# Variants of a minibinder against CutC

The target is CutC, a PF03932 family protein from Bacillales.

Target sequence: MKLEVIAQQAEEAKQAEQFGADRLELVSAINEGGLTPSYGTIKQVLQTINIPVQVMIRPHSYHFHYRSADLAIIYEDIKNVISLGGNRIVFGALTEDNKIDRATLETVLKLHSDLDITFHRAFDEVTDLTEAYHTLRNYKQVKRILTAGGASDCLTGKVKLKQLVSLEKETNGPVIMPGSGLSSTNMREIHQAVGASHYHFGKSVRMKQSYAESFDPISFIRIREKVGE

Starting binder sequence: DDDFDDDFDDDDLDDYIRRSSGGRGRLVRGLKRLVYDIMAELVMGVLKILKPFESARLARAAMRVLREIYRALMSIVRAVAR

Folding the sequences together gives this model.
């Protein structure tokens, strides 16, 4: 099982690496759901962290159907990650009809063909999750999909998450990575129902379940114990 | 009863602690809290000792060993609960 956690800057990113995280999602503005971190933050993290770091590329939190001005920022921010020696991003875009924005994704991939993309929870807003999965599997750079199965949290979405994990296994497509509402207290139930190979954790692995607090090493231990590692 | 015990795991222990109000329940809560306090000090102490080596591989290996210690200590708590 691969454990991904949210990090906000280099100091806590190093702590998560030491506690046994397998990958980080690097964000700013977590109260907005995670936005593109500053260039300085990205540079410092990529210089000091040895595990994979997925850098959030998300210029604002209002919606996912980006206009040309948003896209100009997105392309420049991806270019900045590449210039710093990275190629791992978190990115997602939708059409106004809540389908995968293939045109935007194809433009990103034309500009930078050697990306490792986690498609974020914009996936949970699509009208048809199965259709969206098949669309994304056409792009080899889309390695993972962060999803709660179309629900607000993984517990609510666990039936759909199981269906998506089965679809991943049947197609050998993007890895389904459950995220939203995961904790050491619900992890056994969710893993027994869903059986995913990657899981994404936010504030539940922190002291007091707060992004203002440091990581809790006991949470890292308990999560792996709950999944039988 | 212990000889026929099914897999009494951490979820079962959490349920026991949540429902318990007697002296045995108080003891089990106290033991679990003690294990958490011990483990927190062990993890932070070990990683502090390992910090000068600046080795993520060494820190990860230490975390694996600390997970085994956690498992052993919690097996004692589970035995007391059941």
């Amino acid at each position: 099982m691969k454990l991904e956690v949210i990090a906000q800057q280099a100091e806590e990113a190093k702590q998560a690496e030491q506690f046994g995280a397998d990958r980080l999602e690097l964000v700013s503005a977590i109260n907005e759901g995670g936005l593109t971190p500053s260039y300085g933050t990205i540079k410092q993290v990529l210089q000091t962290i040895n595990i994979p770091v997925q850098v959030m590329i998300r210029p604002h939190s209002y919606h996912f159907h980006y206009r040309s001005a948003d896209l100009a920022i997105i392309y420049e921010d991806i270019k900045n990650v590449i210039s710093l020696g990275g190629n791992r991003i978190v990115f997602g875009a939708l059409t106004e009809d809540n389908k995968i924005d293939r045109a935007t994704l194809e433009t990103v991939l034309k500009l930078h063909s050697d990306l490792d993309i986690t498609f974020h929870r914009a996936f949970d807003e699509v009208t048809d999750l199965t259709e969206a999965y098949h669309t994304l599997r056409n792009y080899k750079q889309v390695k993972r999909i962060l999803t709660a199965g179309g629900a607000s949290d993984c517990l609510t979405g666990k039936v759909k998450l199981k269906q998506l994990v089965s679809l991943e296994k049947e197609t050998n497509g993007p890895v389904i990575m459950p995220g939203s509402g995961l904790s050491s207290t619900n992890m056994r139930e969710i893993h027994q129902a869903v059986g995913a190979s990657h899981y994404h954790f936010g504030k539940s692995v922190r002291m007091k379940q707060s992004y203002a607090e440091s990581f809790d090493p006991i949470s890292f231990i308990r999560i792996r114990e709950k999944v039988g590692e | 009863d212990d000889d026929f015990d099914d897999d009494f795991d951490d979820d079962d222990l959490d349920d026991y602690i949540r429902r318990s109000s007697g002296g045995r329940g108080r003891l089990v809560r106290g033991l679990k809290r003690l294990v958490y306090d011990i483990m927190a000090e062990l993890v932070m102490g070990v990683l502090k000792i390992l910090k000068p080596f600046e080795s993520a591989r060494l820190a990860r290996a230490a975390m694996r060993v600390l997970r085994e210690i956690y498992r052993a200590l919690m097996s004692i708590v589970r035995a007391v609960a059941r």

All structures and binding changes here are computational predictions, not measurements.

## M63A

M63A is a large predicted regression from the starting design, our first reference. Met63, on binder helix 3, rests against the target's Phe19 and Ile221. With alanine, the binder cannot be placed reliably, which suggests that it needs a long nonpolar side chain to bridge those residues.

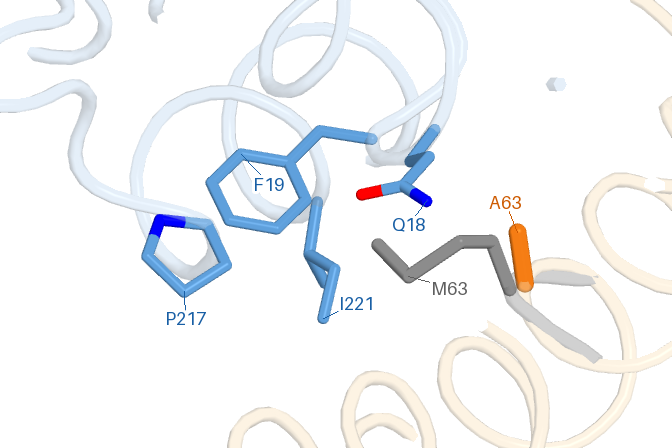
M63A laid onto the reference pose, with the old side chain gray, the new one orange, and target Gln18, Phe19, Pro217 and Ile221 blue. These views use one predicted model apiece and draw its polar contacts as dashes; the description keeps to bonds found in a majority of the models.

## A59Y

A59Y is predicted to be detrimental to binding. The reference's Ala59 sits against target Gln18, whereas the mutant has no dependable binding position. There is probably too little room for an aromatic ring.

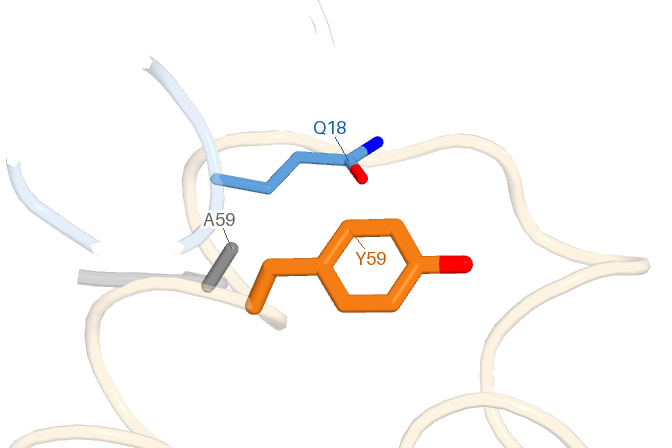
A59Y beside target Gln18.

## D9L+R67K

With D9L+R67K, the complex is expected to form far less readily. In the reference, Asp9 makes a salt bridge with target Arg188, and Arg67 lies along target Ile221 and Arg224. The mutant's placement is uncertain. Removing the charge pair, shortening the basic side chain, or both could be responsible.

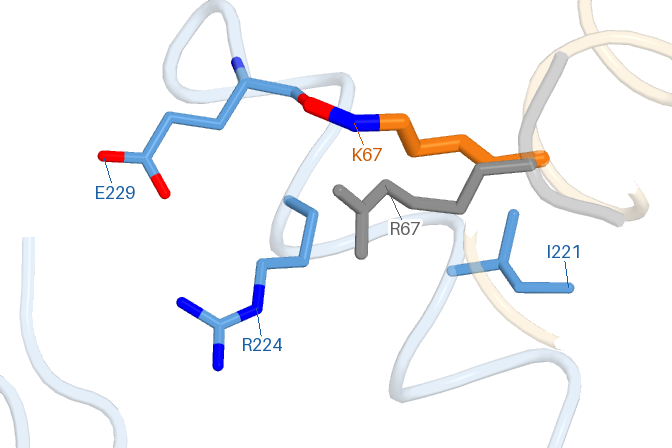
R67K near target Ile221, Arg224 and Glu229.

## K32E+M63F

K32E+M63F greatly weakens predicted binding. Binder Lys32 is near target Arg222, so reversing its charge might relieve repulsion, yet no convincing complex emerges. A rigid phenylalanine may fit target Phe19 and Ile221 less well than flexible methionine, though this mutant cannot separate the two effects.

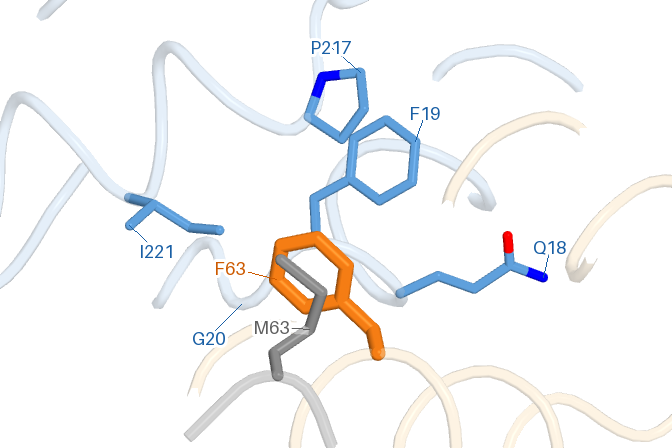
M63F among target Gln18, Phe19, Gly20, Pro217 and Ile221.

## A56E

A56E brings essentially no predicted change from the reference. Like alanine, the new glutamate touches target Glu17, now bringing like charges together, while binder Ala59 loses contact with target Gln18. Both changes seem tolerated, but the edit is not kept.

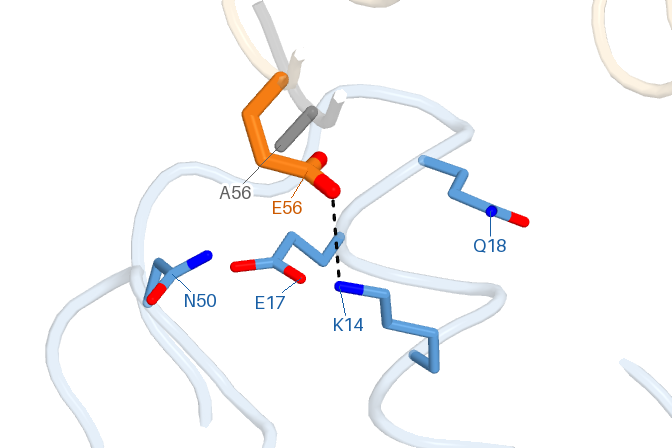
A56E near target Lys14, Glu17, Gln18 and Asn50.

## A40R

A40R is predicted to be highly beneficial for binding. Ala40, on binder helix 2, only grazes target Ile218. Arginine extends across the target's Met207, Pro217 and Ile218 and forms a salt bridge with Asp216.

Its hydrocarbon stem and charged tip appear well matched to a nonpolar patch with an acidic neighbor, outweighing the contacts lost by binder Ala56 and Ala59. This mutant becomes the reference.

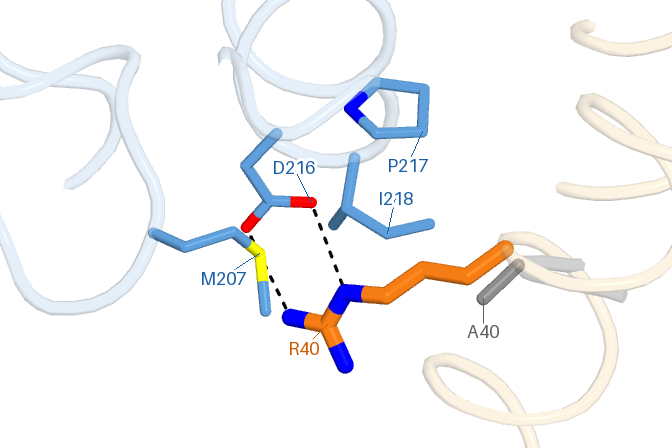
A40R with target Met207, Asp216, Pro217 and Ile218.

## R40K

With R40K, the modelled complex forms less readily. Lysine keeps the positive charge but loses the bridge to target Asp216 and only brushes Met207 and Ile218. Binder Tyr36 also switches its hydrogen bond from target Arg222 to Asp216. Charge alone seems insufficient without arginine's reach and broad, flat tip, so Arg40 stays.

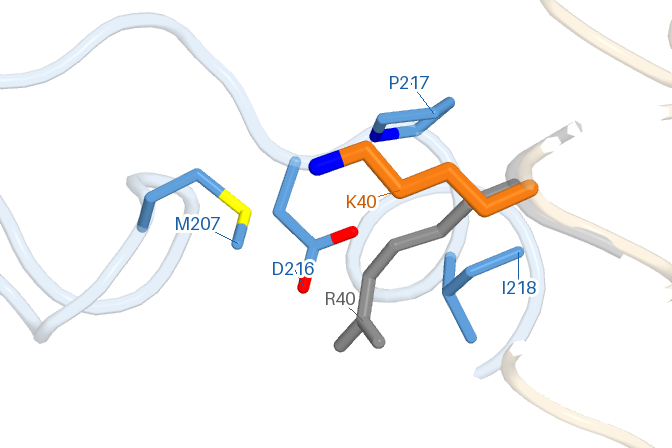
R40K beside target Met207, Asp216, Pro217 and Ile218.

## E54N+R71Y

E54N+R71Y strengthens predicted binding. In the binder's loop, Glu54 has no consistent partner, while Asn54 lightly touches target Lys14. On helix 3, Tyr71 gives up arginine's salt bridge with target Glu225, instead lying against Glu225 and Glu229 and hydrogen bonding to the latter's backbone.

Binder Ala56 and Ala59 also regain their contacts, although Tyr70 leaves target Glu225. Either edit could supply the benefit, and both enter the reference.

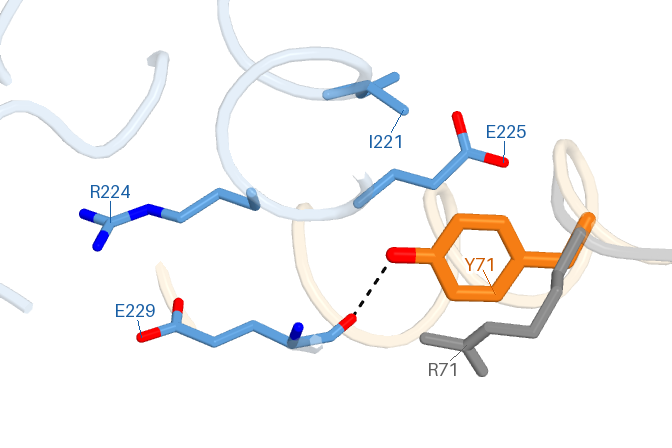
R71Y near target Ile221, Arg224, Glu225 and Glu229.

## R67L

R67L is a large computed step back from the reference. Binder Arg67 contacts target Ile221 and Arg224, despite sharing the latter's charge. Leucine removes that repulsion, but the binder adopts a different pose, with Leu67 against target Ile221, Arg222 and Glu225. Arginine may help set the binder's orientation, so an apparent charge conflict is not always worth removing.

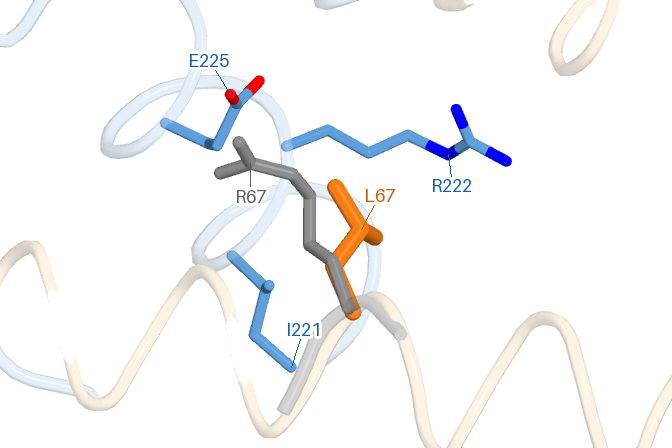
R67L with the old binder laid onto the new pose, near target Ile221, Arg222 and Glu225.

## A59N

A59N is expected to harm binding. Although larger than alanine, asparagine makes less contact with target Gln18. Binder Ala56 also leaves target Glu17, and binder Arg60 loses its hydrogen bond to the backbone of target Ala21. Together with A59Y, this suggests that a small side chain lets this stretch of helix sit close.

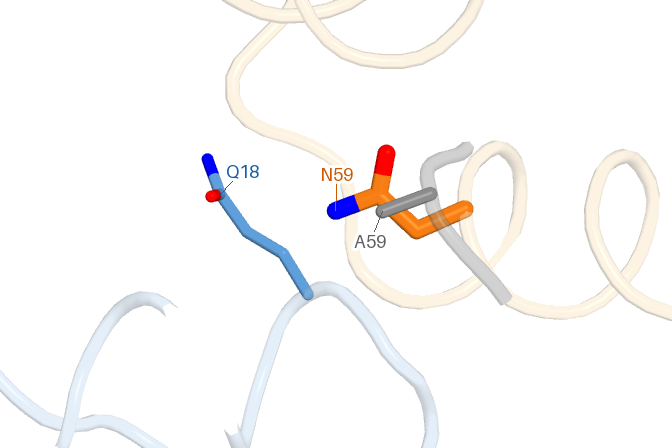
A59N beside target Gln18.

## Y70L

With Y70L, the complex is predicted to form much less readily. Leucine keeps tyrosine's contact with target Ile221 and adds Ile218, so local contacts do not explain the drop. Elsewhere, binder Arg67 gains target Glu229, but binder Asp9 and Tyr71 lose interactions with target Arg188 and Glu225, respectively. The ring may support the wider arrangement.

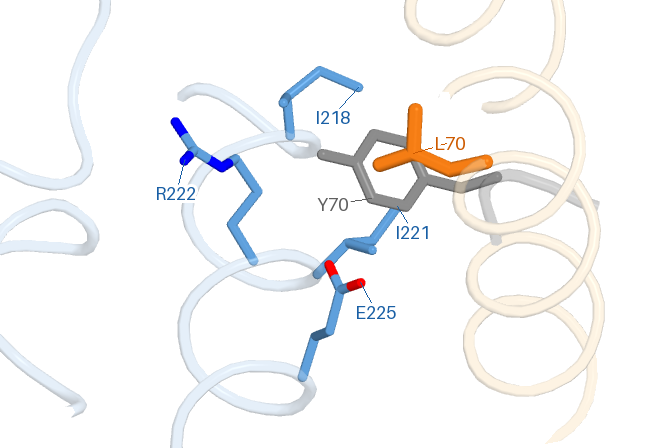
Y70L among target Ile218, Ile221, Arg222 and Glu225.

## A59S+R67W

The modelled effect of A59S+R67W is to weaken binding. Serine scarcely reaches target Gln18, while tryptophan keeps target Ile221 and trades Arg224 for Pro217. Binder Ala56 loses target Glu17, and binder Arg60 loses its links to target Ala21 and Asp22. These losses resemble those of A59N, but neither edit can be blamed alone.

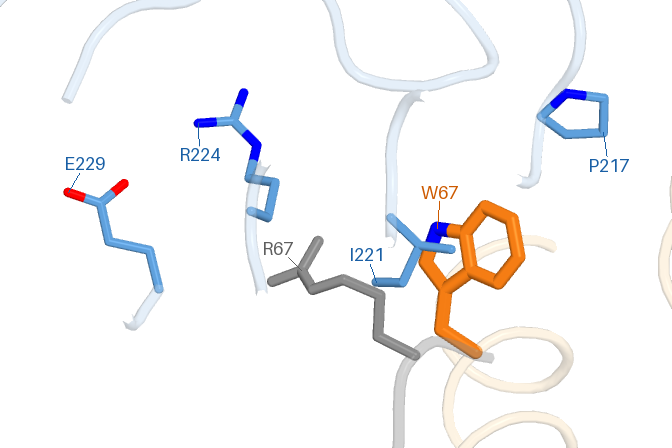
R67W near target Pro217, Ile221, Arg224 and Glu229.

## Y70D

Y70D is a large predicted regression. Aspartate still touches target Ile221 and gains a salt bridge with Arg222, but sits near the negative Glu225. Meanwhile, binder Asp14 and Tyr36 lose their bonds to that same arginine, so the new bridge may merely displace existing partners. As with leucine, the result suggests that tyrosine's ring is hard to replace.

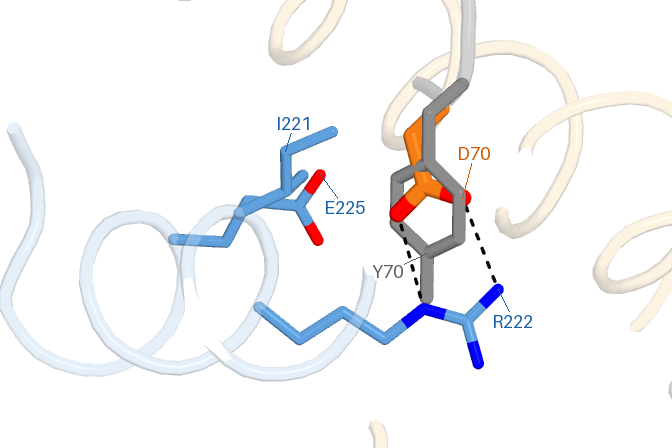
Y70D beside target Ile221, Arg222 and Glu225.

## G45A

G45A is predicted to be about neutral for binding. Neither residue makes steady target contact from this position on binder helix 2. Alanine generally suits helices better than glycine, but no advantage appears here, and Gly45 stays.

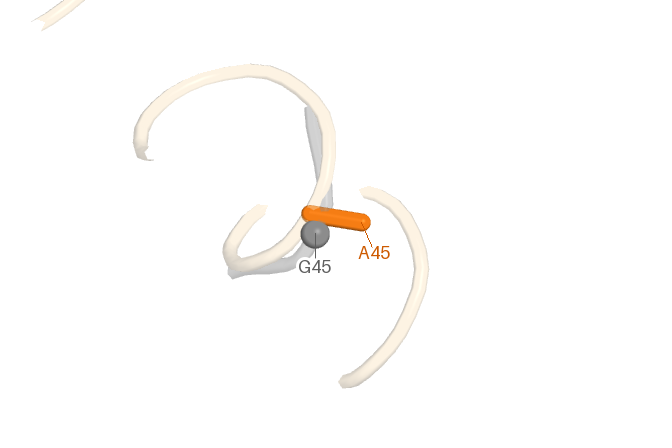
G45A, with no target residue close enough to draw.

## A56K

With A56K, the complex is expected to form less readily. Lysine could in principle pair with target Glu17, but it loses alanine's contact there and only skims target Asn50 and Ile51. Binder Ala59 also leaves target Gln18. Since the tolerated glutamate keeps touching Glu17 in the starting design, maintaining that contact may matter more than complementary charge.

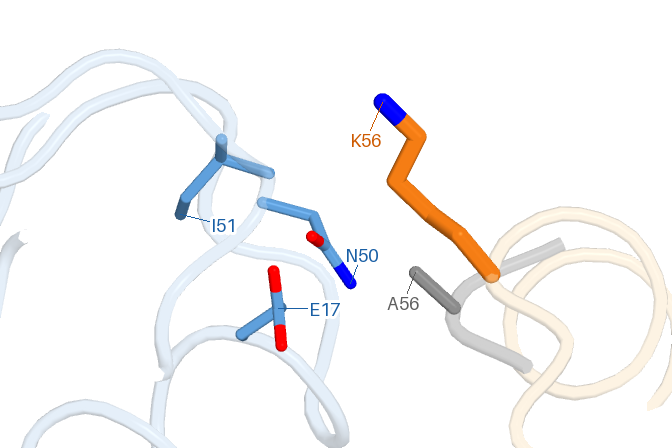
A56K near target Glu17, Asn50 and Ile51.

## L47S

L47S strengthens computed binding. Leu47, on binder helix 2, presses against target Gln18 and Phe19, which serine hardly reaches. In exchange, binder Lys51 meets target Lys14, and binder Asn54 hydrogen bonds to target Asn50 through both side chain and backbone.

The smaller residue may let the neighboring loop settle closer, offsetting polar contacts lost by binder Arg60 and Arg78. This mutant becomes the reference.

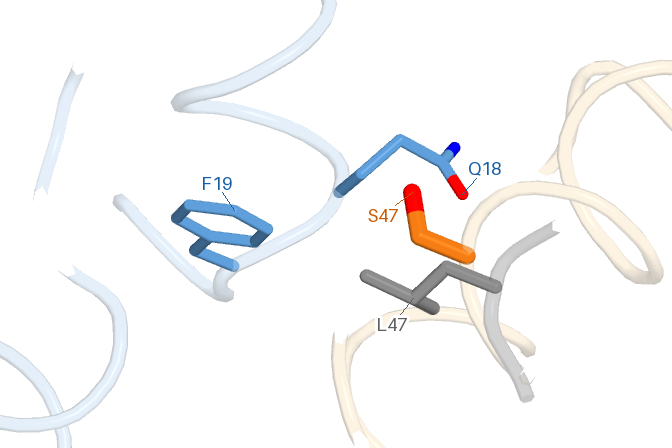
L47S beside target Gln18 and Phe19.

## A40R+L47S+E54N+R71Y

The best design of the series combines these four edits. It is predicted to bind far better than the start, with a confidently modelled interface.

Final binder sequence: DDDFDDDFDDDDLDDYIRRSSGGRGRLVRGLKRLVYDIMRELVMGVSKILKPFNSARLARAAMRVLREIYYALMSIVRAVAR

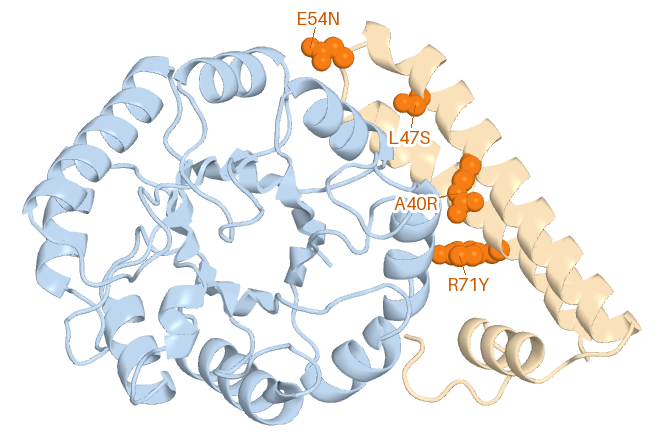
The whole final complex, with the target pale blue, the binder pale orange, and the A40R, L47S, E54N and R71Y side chains as orange spheres.

## What CutC wants from a binder

The predictions favor covering the target's nonpolar Phe19, Pro217, Ile218 and Ile221 with binder Tyr36, Val43, Met44, Met63 and Tyr70. Flexible methionine appears to suit position 63, and an aromatic ring position 70. Arginine at 40 gives the clearest gain, combining packing with a salt bridge to target Asp216, and arginine is also preferred at 67.

Around this core, the favored design uses aspartates at 9, 10, 11 and 14 to engage target Arg188, Arg222 and Lys226. It has small residues at 47, 56 and 59, and carries Asn54 and Tyr71, which are supported only as a pair.

The predictions argue against alanine at binder position 63, leucine at 67 or 70, aspartate at 70, lysine at 40 or 56, and added bulk at 59.